A shallow protein surface that mixes greasy side chains with charged and polar ones poses an awkward chemical problem. A binder has to cover the greasy parts while offering something to any polar group it takes away from water. Here the surface belongs to a YCII-related domain-containing protein from a Phycisphaerales bacterium, and the binder is a helical minibinder of 86 residues. All structures and outcomes below are computed predictions, plausible but untested by experiment.

Target sequence: MKFVILLEKTASPDAFQAVVPDHVAYMDDLHRRGALIAGGPFQDGRGGMVIIEAGDAAAARAIAQADPFIARGVETYSLRTWMVLTPVGPELLTRDGT

Starting binder: MTLREKLKEHFERDPKNLSTPEGLREAIRILEESVDEHSPEEVASADHIFAFQFVAYLVYGLGDPEVTEEFERVLRKWWRKRRRAQ

The two are predicted to dock like this:
């Protein structure tokens, strides 16, 4: 099942920056486990989105709550099950990356 | 040295590099050099993906328009090269 983790920044710039290395390491771990579908910051600098594969909502919540951004309280999150009805190519990016 | 190791060294040399236009412009230069030096298959690696993710968080957190524009130019270069590995 696909889930959307929608992140919203709640910390000062300095507090947020301190967690970024741990968050990126966690994303790499999810990627190695085959659980990371897509992720990255919003261009406005106020949050980001992580799309994951998980067996159920409890598993997805555990993945979200283990994210250093969430666990260390520098972002809040919402979690929603995403029903993918349109085709998805091998890459989500446009040809010019927008 | 991996791209992430190069970035780690840059940021550890001076913590202000995480949060100044000058420090982030150098990080962007490191990214661009790596994209230029590597094949499409190599830039599609986890090393490049998570290096770009790390710098993206810092750039968009800073909110400096000129740094953002330069980052996005390099990001588009990387995406174009990476698509060639498809």
């Amino acid at each position: 099942m696909k889930f959307v983790i929608l992140l919203e920044k709640t910390a000062s710039p300095d507090a947020f920056q301190a967690v970024v290395p741990d968050h990126v390491a966690y994303m790499d771990d999810l990627h190695r486990r085959g659980a990371l579908i897509a992720g990255g910051p919003f261009q406005d600098g106020r949050g980001g989105m992580v799309i994951i594969e998980a067996g159920d909502a409890a598993a997805a919540r555990a993945i979200a709550q283990a994210d250093p951004f969430i666990a260390r309280g520098v972002e809040t999150y919402s979690l929603r099950t995403w029903m993918v009805l349109t085709p998805v190519g091998p890459e989500l990016l446009t040809r010019d990356g927008t | 040295m991996t791209l992430r190791e190069k970035l780690k060294e840059h940021f550890e040399r001076d913590p202000k590099n995480l949060s100044t236009p000058e420090g982030l412009r150098e990080a962007i230069r490191i990214l661009e050099e790596s994209v230029d030096e590597h094949s499409p298959e190599e830039v599609a690696s986890a090393d490049h993906i998570f290096a770009f993710q790390f710098v993206a968080y810092l750039v968009y957190g800073l909110g400096d328009p000129e740094v953002t524009e330069e980052f996005e130019r390099v990001l588009r270069k990387w995406w174009r090269k990476r698509r060639r590995a498809q």

The binder's fifth helix does most of the work, laying F50, F54 and Y57 along the target helix that carries V20, H23, V24 and M27. Every mutation is in the binder. Each variant is compared with the parent, the best design so far, and its mutations are kept only if it is predicted to bind better.

Problem: Is the A46Q variant predicted to bind better or worse than the parent?

Solution: Far worse. A46, in the fifth helix, only grazes the target's D28 and H31. With glutamine there, the model finds no convincing placement for the binder, so there are no new contacts to explain the loss.

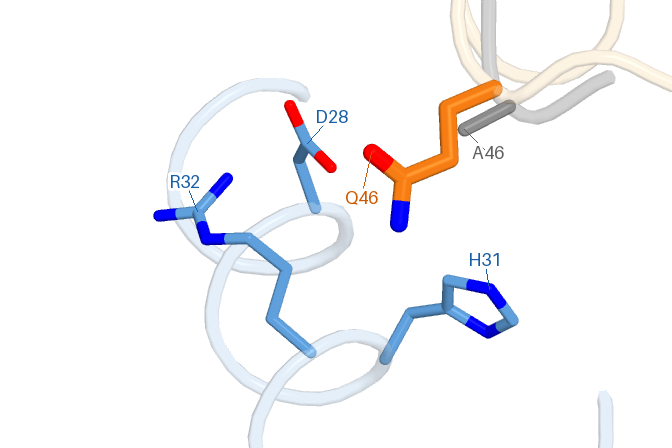
A46Q near target D28, H31 and R32, with the old side chain gray, the new one orange and the target's residues blue. Dashes in these pictures mark polar contacts in a single prediction; some don't hold up in repeat predictions, and the text doesn't count them.

Problem: If the binder carries G61N, does its predicted binding get stronger?

Solution: Yes, much stronger. G61, further along the same helix, hardly reaches the target's K9. Asparagine hydrogen bonds to K9 and the backbone of P13, and packs against P13 and F16, while the binder's L58 gains contact with target V20. A small amide seems well suited to a spot offering both a lysine and a backbone carbonyl. This variant becomes the parent.

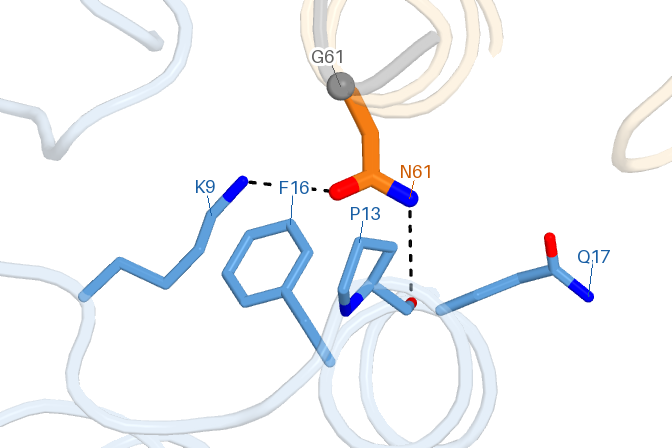
G61N with target K9, P13, F16 and Q17.

Problem: Is the A44T, A56L variant expected to bind more tightly than the parent?

Solution: No, far more weakly. Position 44, in the fourth helix, makes no lasting target contact either way. L56 sits against the target's P41, as alanine does, but the binder's L18 and L58 lose their contacts with target Q17 and V20. New contacts form elsewhere, so the extra bulk may shift the binder, though either mutation could be responsible.

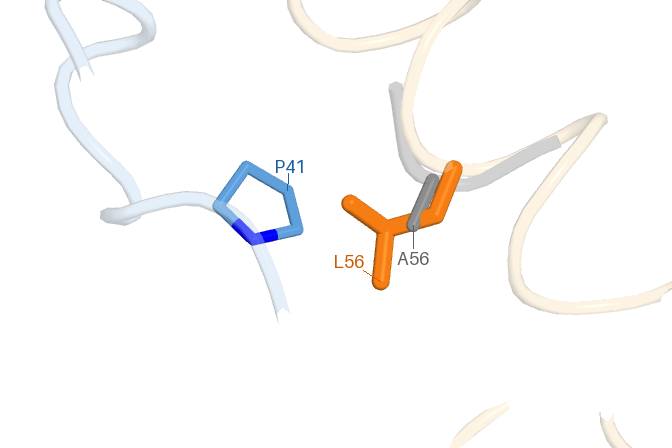
A56L beside target P41.

Problem: Which word fits the predicted binding of N61M with Q86Y, stronger or weaker?

Solution: Weaker, by a wide margin. Methionine rests on the target's P13 and Q17 but gives up asparagine's hydrogen bonds and its contact with F16. At the binder's tail, Y86 adds target T94 to an existing contact with P90. The missing hydrogen bonds are the likeliest cause, although the tail changes too.

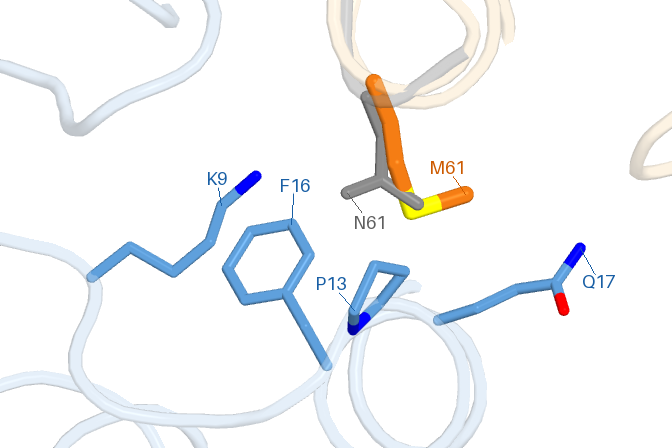
N61M with target K9, P13, F16 and Q17.

Problem: The S19R, F54E variant and the parent are predicted to bind about equally. True or false?

Solution: True. R19, in the second helix, packs against the target's Q17, which serine only brushes. E54 keeps phenylalanine's contact with target V24 but lets go of V20 and P21, and the binder's Y57 loses its hydrogen bond to target H23. Gains and losses may cancel, or the ring at 54 may matter less than it appears to. The parent stays.

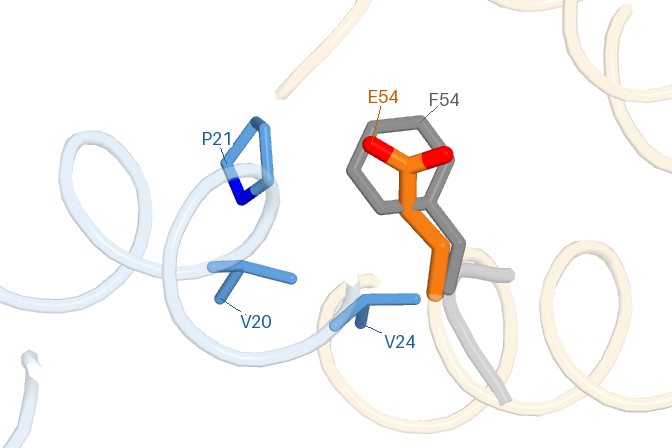
F54E with target V20, P21 and V24.

Problem: Which way does predicted affinity move with L18F and A46M?

Solution: It stays about level. F18, in the second helix, trades the target's Q17 for P21, and M46 reaches H31. Meanwhile the binder's Q53 loses touch with target V24 and M27. Methionine is tolerated in this pairing, so size alone probably does not explain the glutamine result at 46.

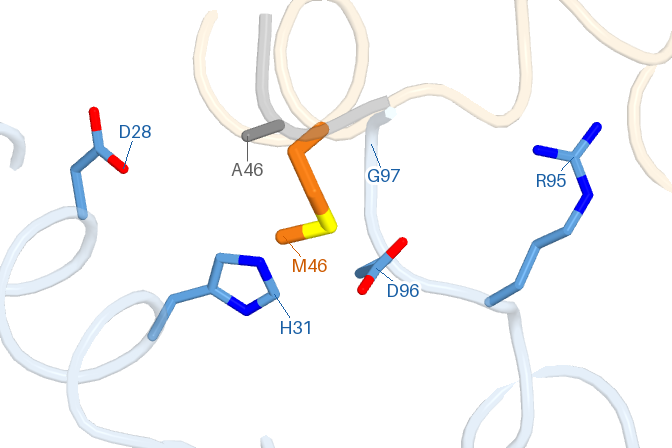
A46M with target D28, H31 and R95.

Problem: Should we expect the S19T, A56W variant to bind better or worse than the parent?

Solution: Much worse. T19 skims the target's Q17, as serine does. W56 finds only P41, while the binder's L58 loses target V20 and its N61 loses F16. Both larger residues tried at 56 come with lost neighboring contacts, suggesting little room over P41, although neither is tested alone.

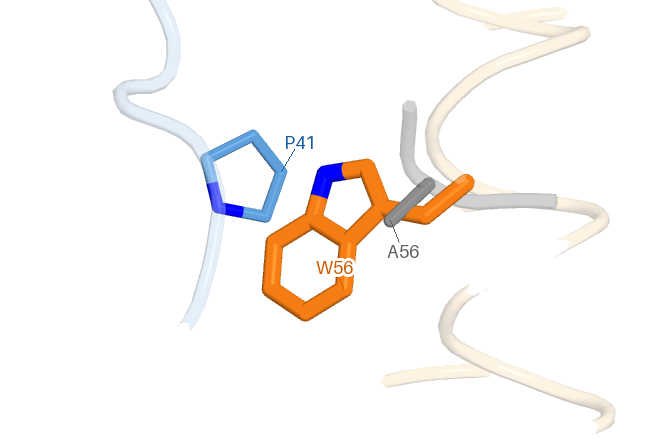
A56W beside target P41.

Problem: Would F50L strengthen the modelled binding?

Solution: No, it weakens it sharply. F50 spreads across the target's V24, M27, D28, H31 and L36, and leucine retains only M27 and D28. This lone mutation suggests that being hydrophobic is not enough here: the patch seems to need the reach and flat face of the ring.

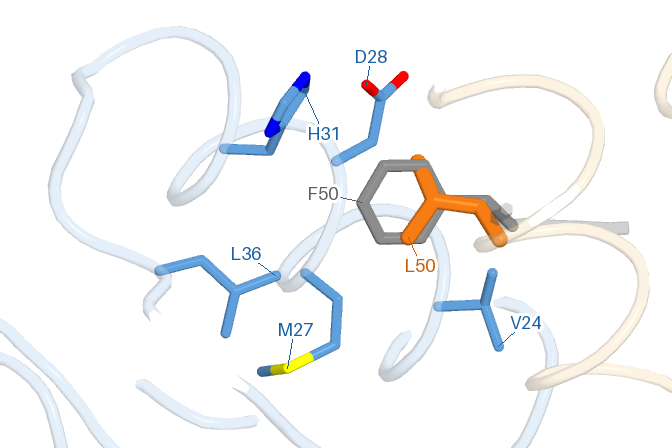
F50L with target V24, M27, D28, H31 and L36.

Problem: Does the L18M, F54E variant bind more tightly than the parent in the prediction?

Solution: Yes, it does. E54 again keeps only the target's V24, but now M18 moves onto P21, and the binder's L58 picks up target Q17. Flexible methionine plausibly covers some of the surface that the ring vacates, leaving glutamate's charge near water. Neither mutation is tested alone, so the credit goes to the pair, and both enter the new parent.

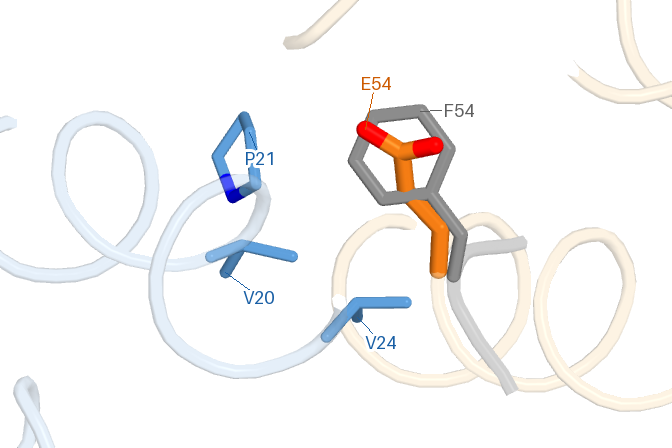
F54E beside target V20, P21 and V24.

Problem: Is predicted binding stronger or weaker with R4Q and E54P?

Solution: Weaker. R4, in the first helix, forms a salt bridge with the target's D28, which neutral glutamine scarcely reaches. P54 still touches target V24, but proline lacks the backbone NH that a helix uses for hydrogen bonding. Either change could account for the drop.

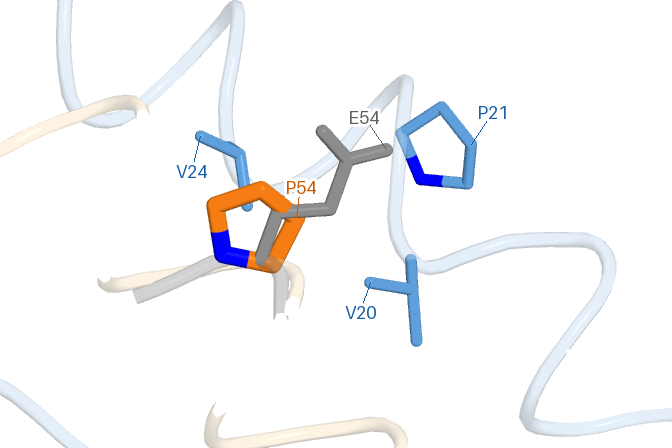
E54P with target V20, P21 and V24.

Problem: True or false: W79R leaves predicted binding about where it is?

Solution: True. In this parent, position 79 in the sixth helix has no lasting target contact as either tryptophan or arginine. That probably explains why so large a chemical change matters so little, and W79 stays.

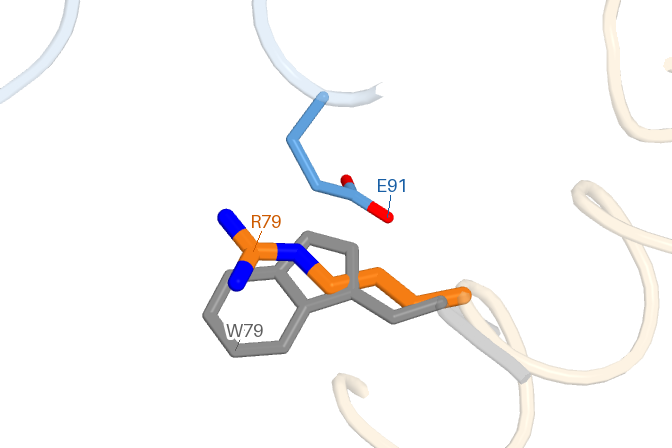
W79R with target E91.

Problem: In which direction do R82E and Q86L take the computed affinity?

Solution: Steeply downward. E82, in the sixth helix, gains a salt bridge to the target's R95 where arginine has no stable partner, and L86 loses glutamine's faint contact with P90 and E91. These contacts do not explain a loss of this size, but a new salt bridge evidently guarantees nothing.

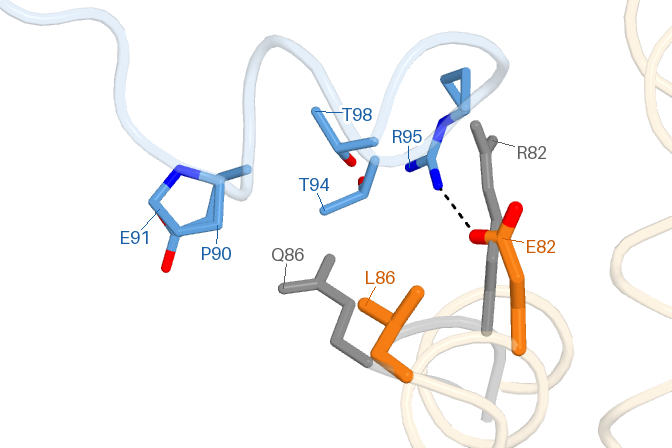
R82E and Q86L with target P90, E91, T94 and R95.

Problem: Does the F50I, R83T variant come out as a better or worse binder in the model?

Solution: A far worse one. Branched isoleucine touches the target's V24 and D28 but misses M27, H31 and L36. T83 exchanges a salt bridge with target E91 for packing on T94. Both could hurt, and the shrunken coverage at 50 echoes the leucine variant.

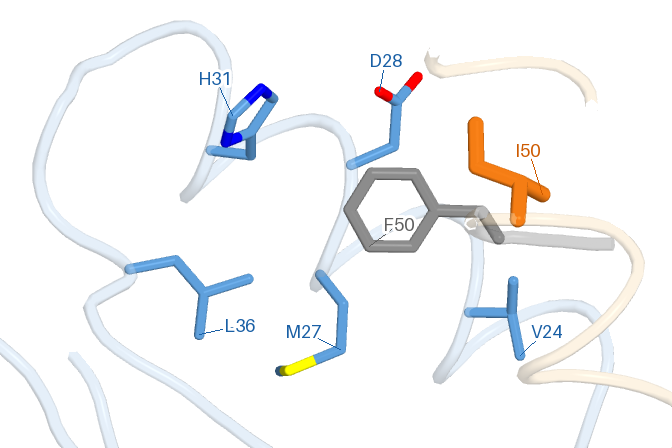
F50I with target V24, M27, D28, H31 and L36.

Problem: With Y60H and R83Y, is binding expected to get stronger?

Solution: No, it is expected to fall a long way. H60, in the fifth helix, keeps tyrosine's contacts with the target's P41 and Q43 and adds a hydrogen bond to the Q43 backbone. Y83 gives up the salt bridge to target E91 and only grazes P90 and T94. The lost charge pair or the smaller ring at 60 may outweigh the new bond.

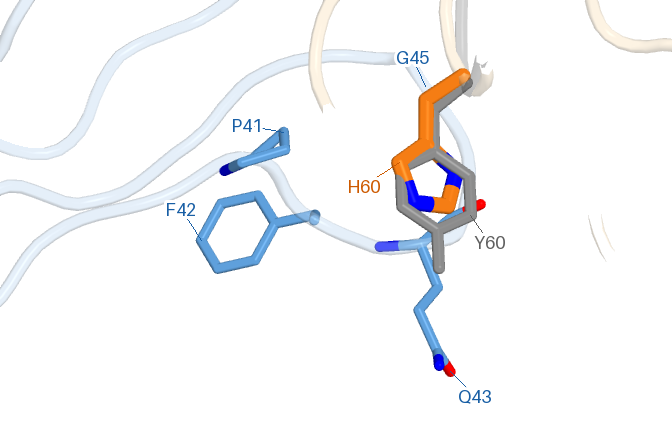
Y60H with target P41, F42, Q43 and G45.

Problem: Is the A85S variant predicted to hold the target more tightly than the parent?

Solution: No, it is essentially unchanged. Position 85, at the end of the sixth helix, makes no sustained target contact before or after, so the added hydroxyl apparently has nothing to offer. Alanine stays.

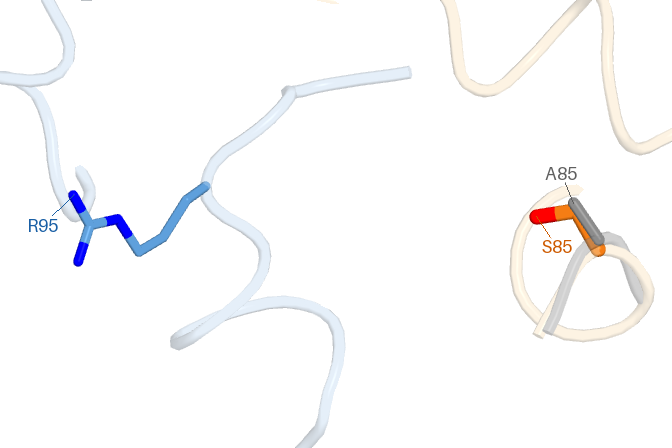
A85S with target R95.

Problem: Stronger or weaker: what is the prediction for F50M with Y60W?

Solution: Much weaker. M50 preserves most of phenylalanine's reach but misses the target's L36. W60 meets target P41 and Q43, as tyrosine does, with no new partner for its extra bulk. A flexible chain may cover the patch at 50 less well than a ring, though the two effects cannot be separated.

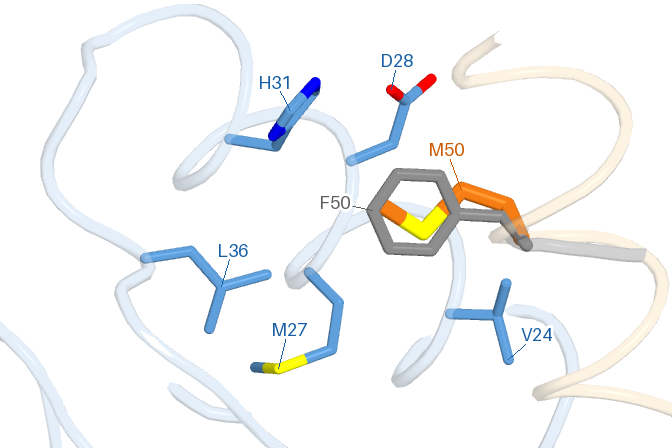
F50M with target V24, M27, D28, H31 and L36.

Problem: The E54D, L58P variant matches the parent in predicted binding. True or false?

Solution: False; it is far worse. D54 still touches the target's V24, but P58 loses V20 and nearly all contact with Q17. The binder's M18 and N61 also come away from target P21 and F16. Proline probably distorts the main binding helix, and aspartate, a poorer helix former than glutamate, may add to the damage.

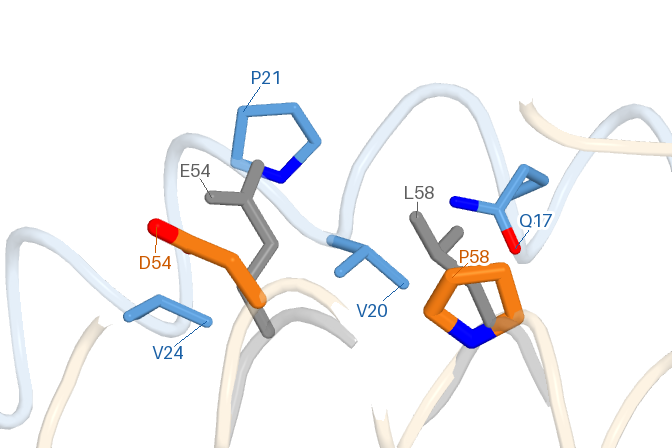
E54D and L58P with target Q17, V20, P21 and V24.

Problem: Where does predicted affinity go with Q53W and Y57F?

Solution: Upward. Q53 touches just the target's M27, whereas tryptophan also reaches L36 and G39 and hydrogen bonds to H23. F57 gives up tyrosine's bond to that same histidine, keeps target F16, V20, P41 and F69, and adds G40. The mutations look complementary, with the indole NH taking over the hydroxyl's job, though neither is tested alone. Both are kept.

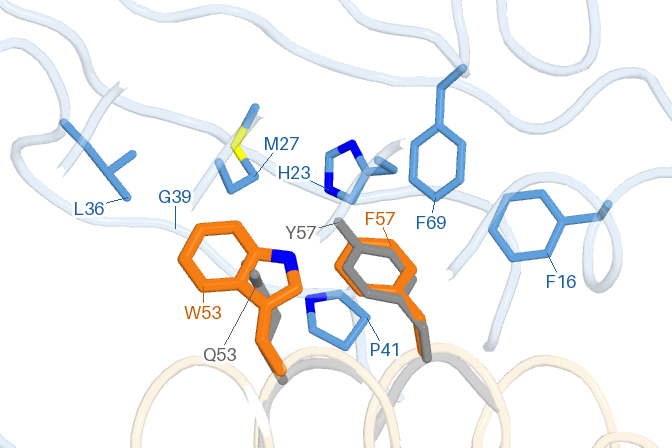
Q53W and Y57F with target F16, H23, M27, L36, G39, P41 and F69.

That last variant is the best design overall. It carries L18M, Q53W, F54E, Y57F and G61N, and is predicted to bind far better than the starting binder, with a confidently modelled interface.

Final binder: MTLREKLKEHFERDPKNMSTPEGLREAIRILEESVDEHSPEEVASADHIFAFWEVAFLVYNLGDPEVTEEFERVLRKWWRKRRRAQ

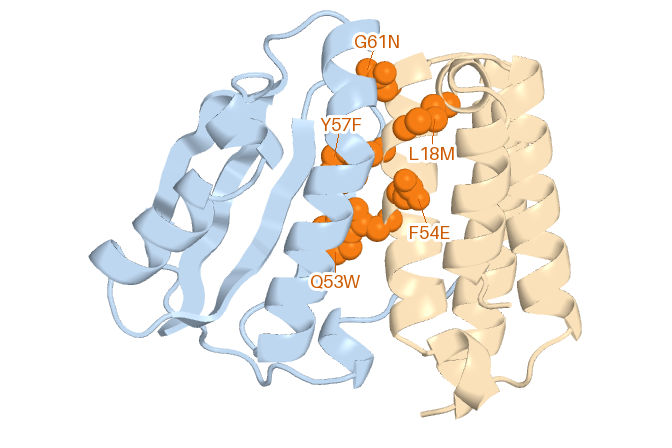
The final complex, with the target pale blue, the binder pale orange and side chains that differ from the start as orange spheres.

For this target, the predictions favor an unbroken helix presenting aromatic rings at binder positions 50, 53 and 57. Phenylalanine at 50 spans the target's V24 to L36 patch, tryptophan at 53 combines packing with a hydrogen bond to target H23, and phenylalanine at 57 sits among target F16, V20, P41 and F69. The clearest single gain is asparagine at 61, whose amide serves target K9 and the P13 backbone.

Around that core, the predictions favor methionine at 18 paired with glutamate at 54, and keeping alanine at 56, leucine at 58 and tyrosine at 60. On the weaker evidence of paired mutations, the arginines at 4 and 83 are worth keeping too, although the salt bridge from 83 is absent from the final model. They argue against aliphatic replacements at 50, glutamine at 46, bulk at 56 and proline in the binding helix, while the changes tried at 79 and 85 make little difference.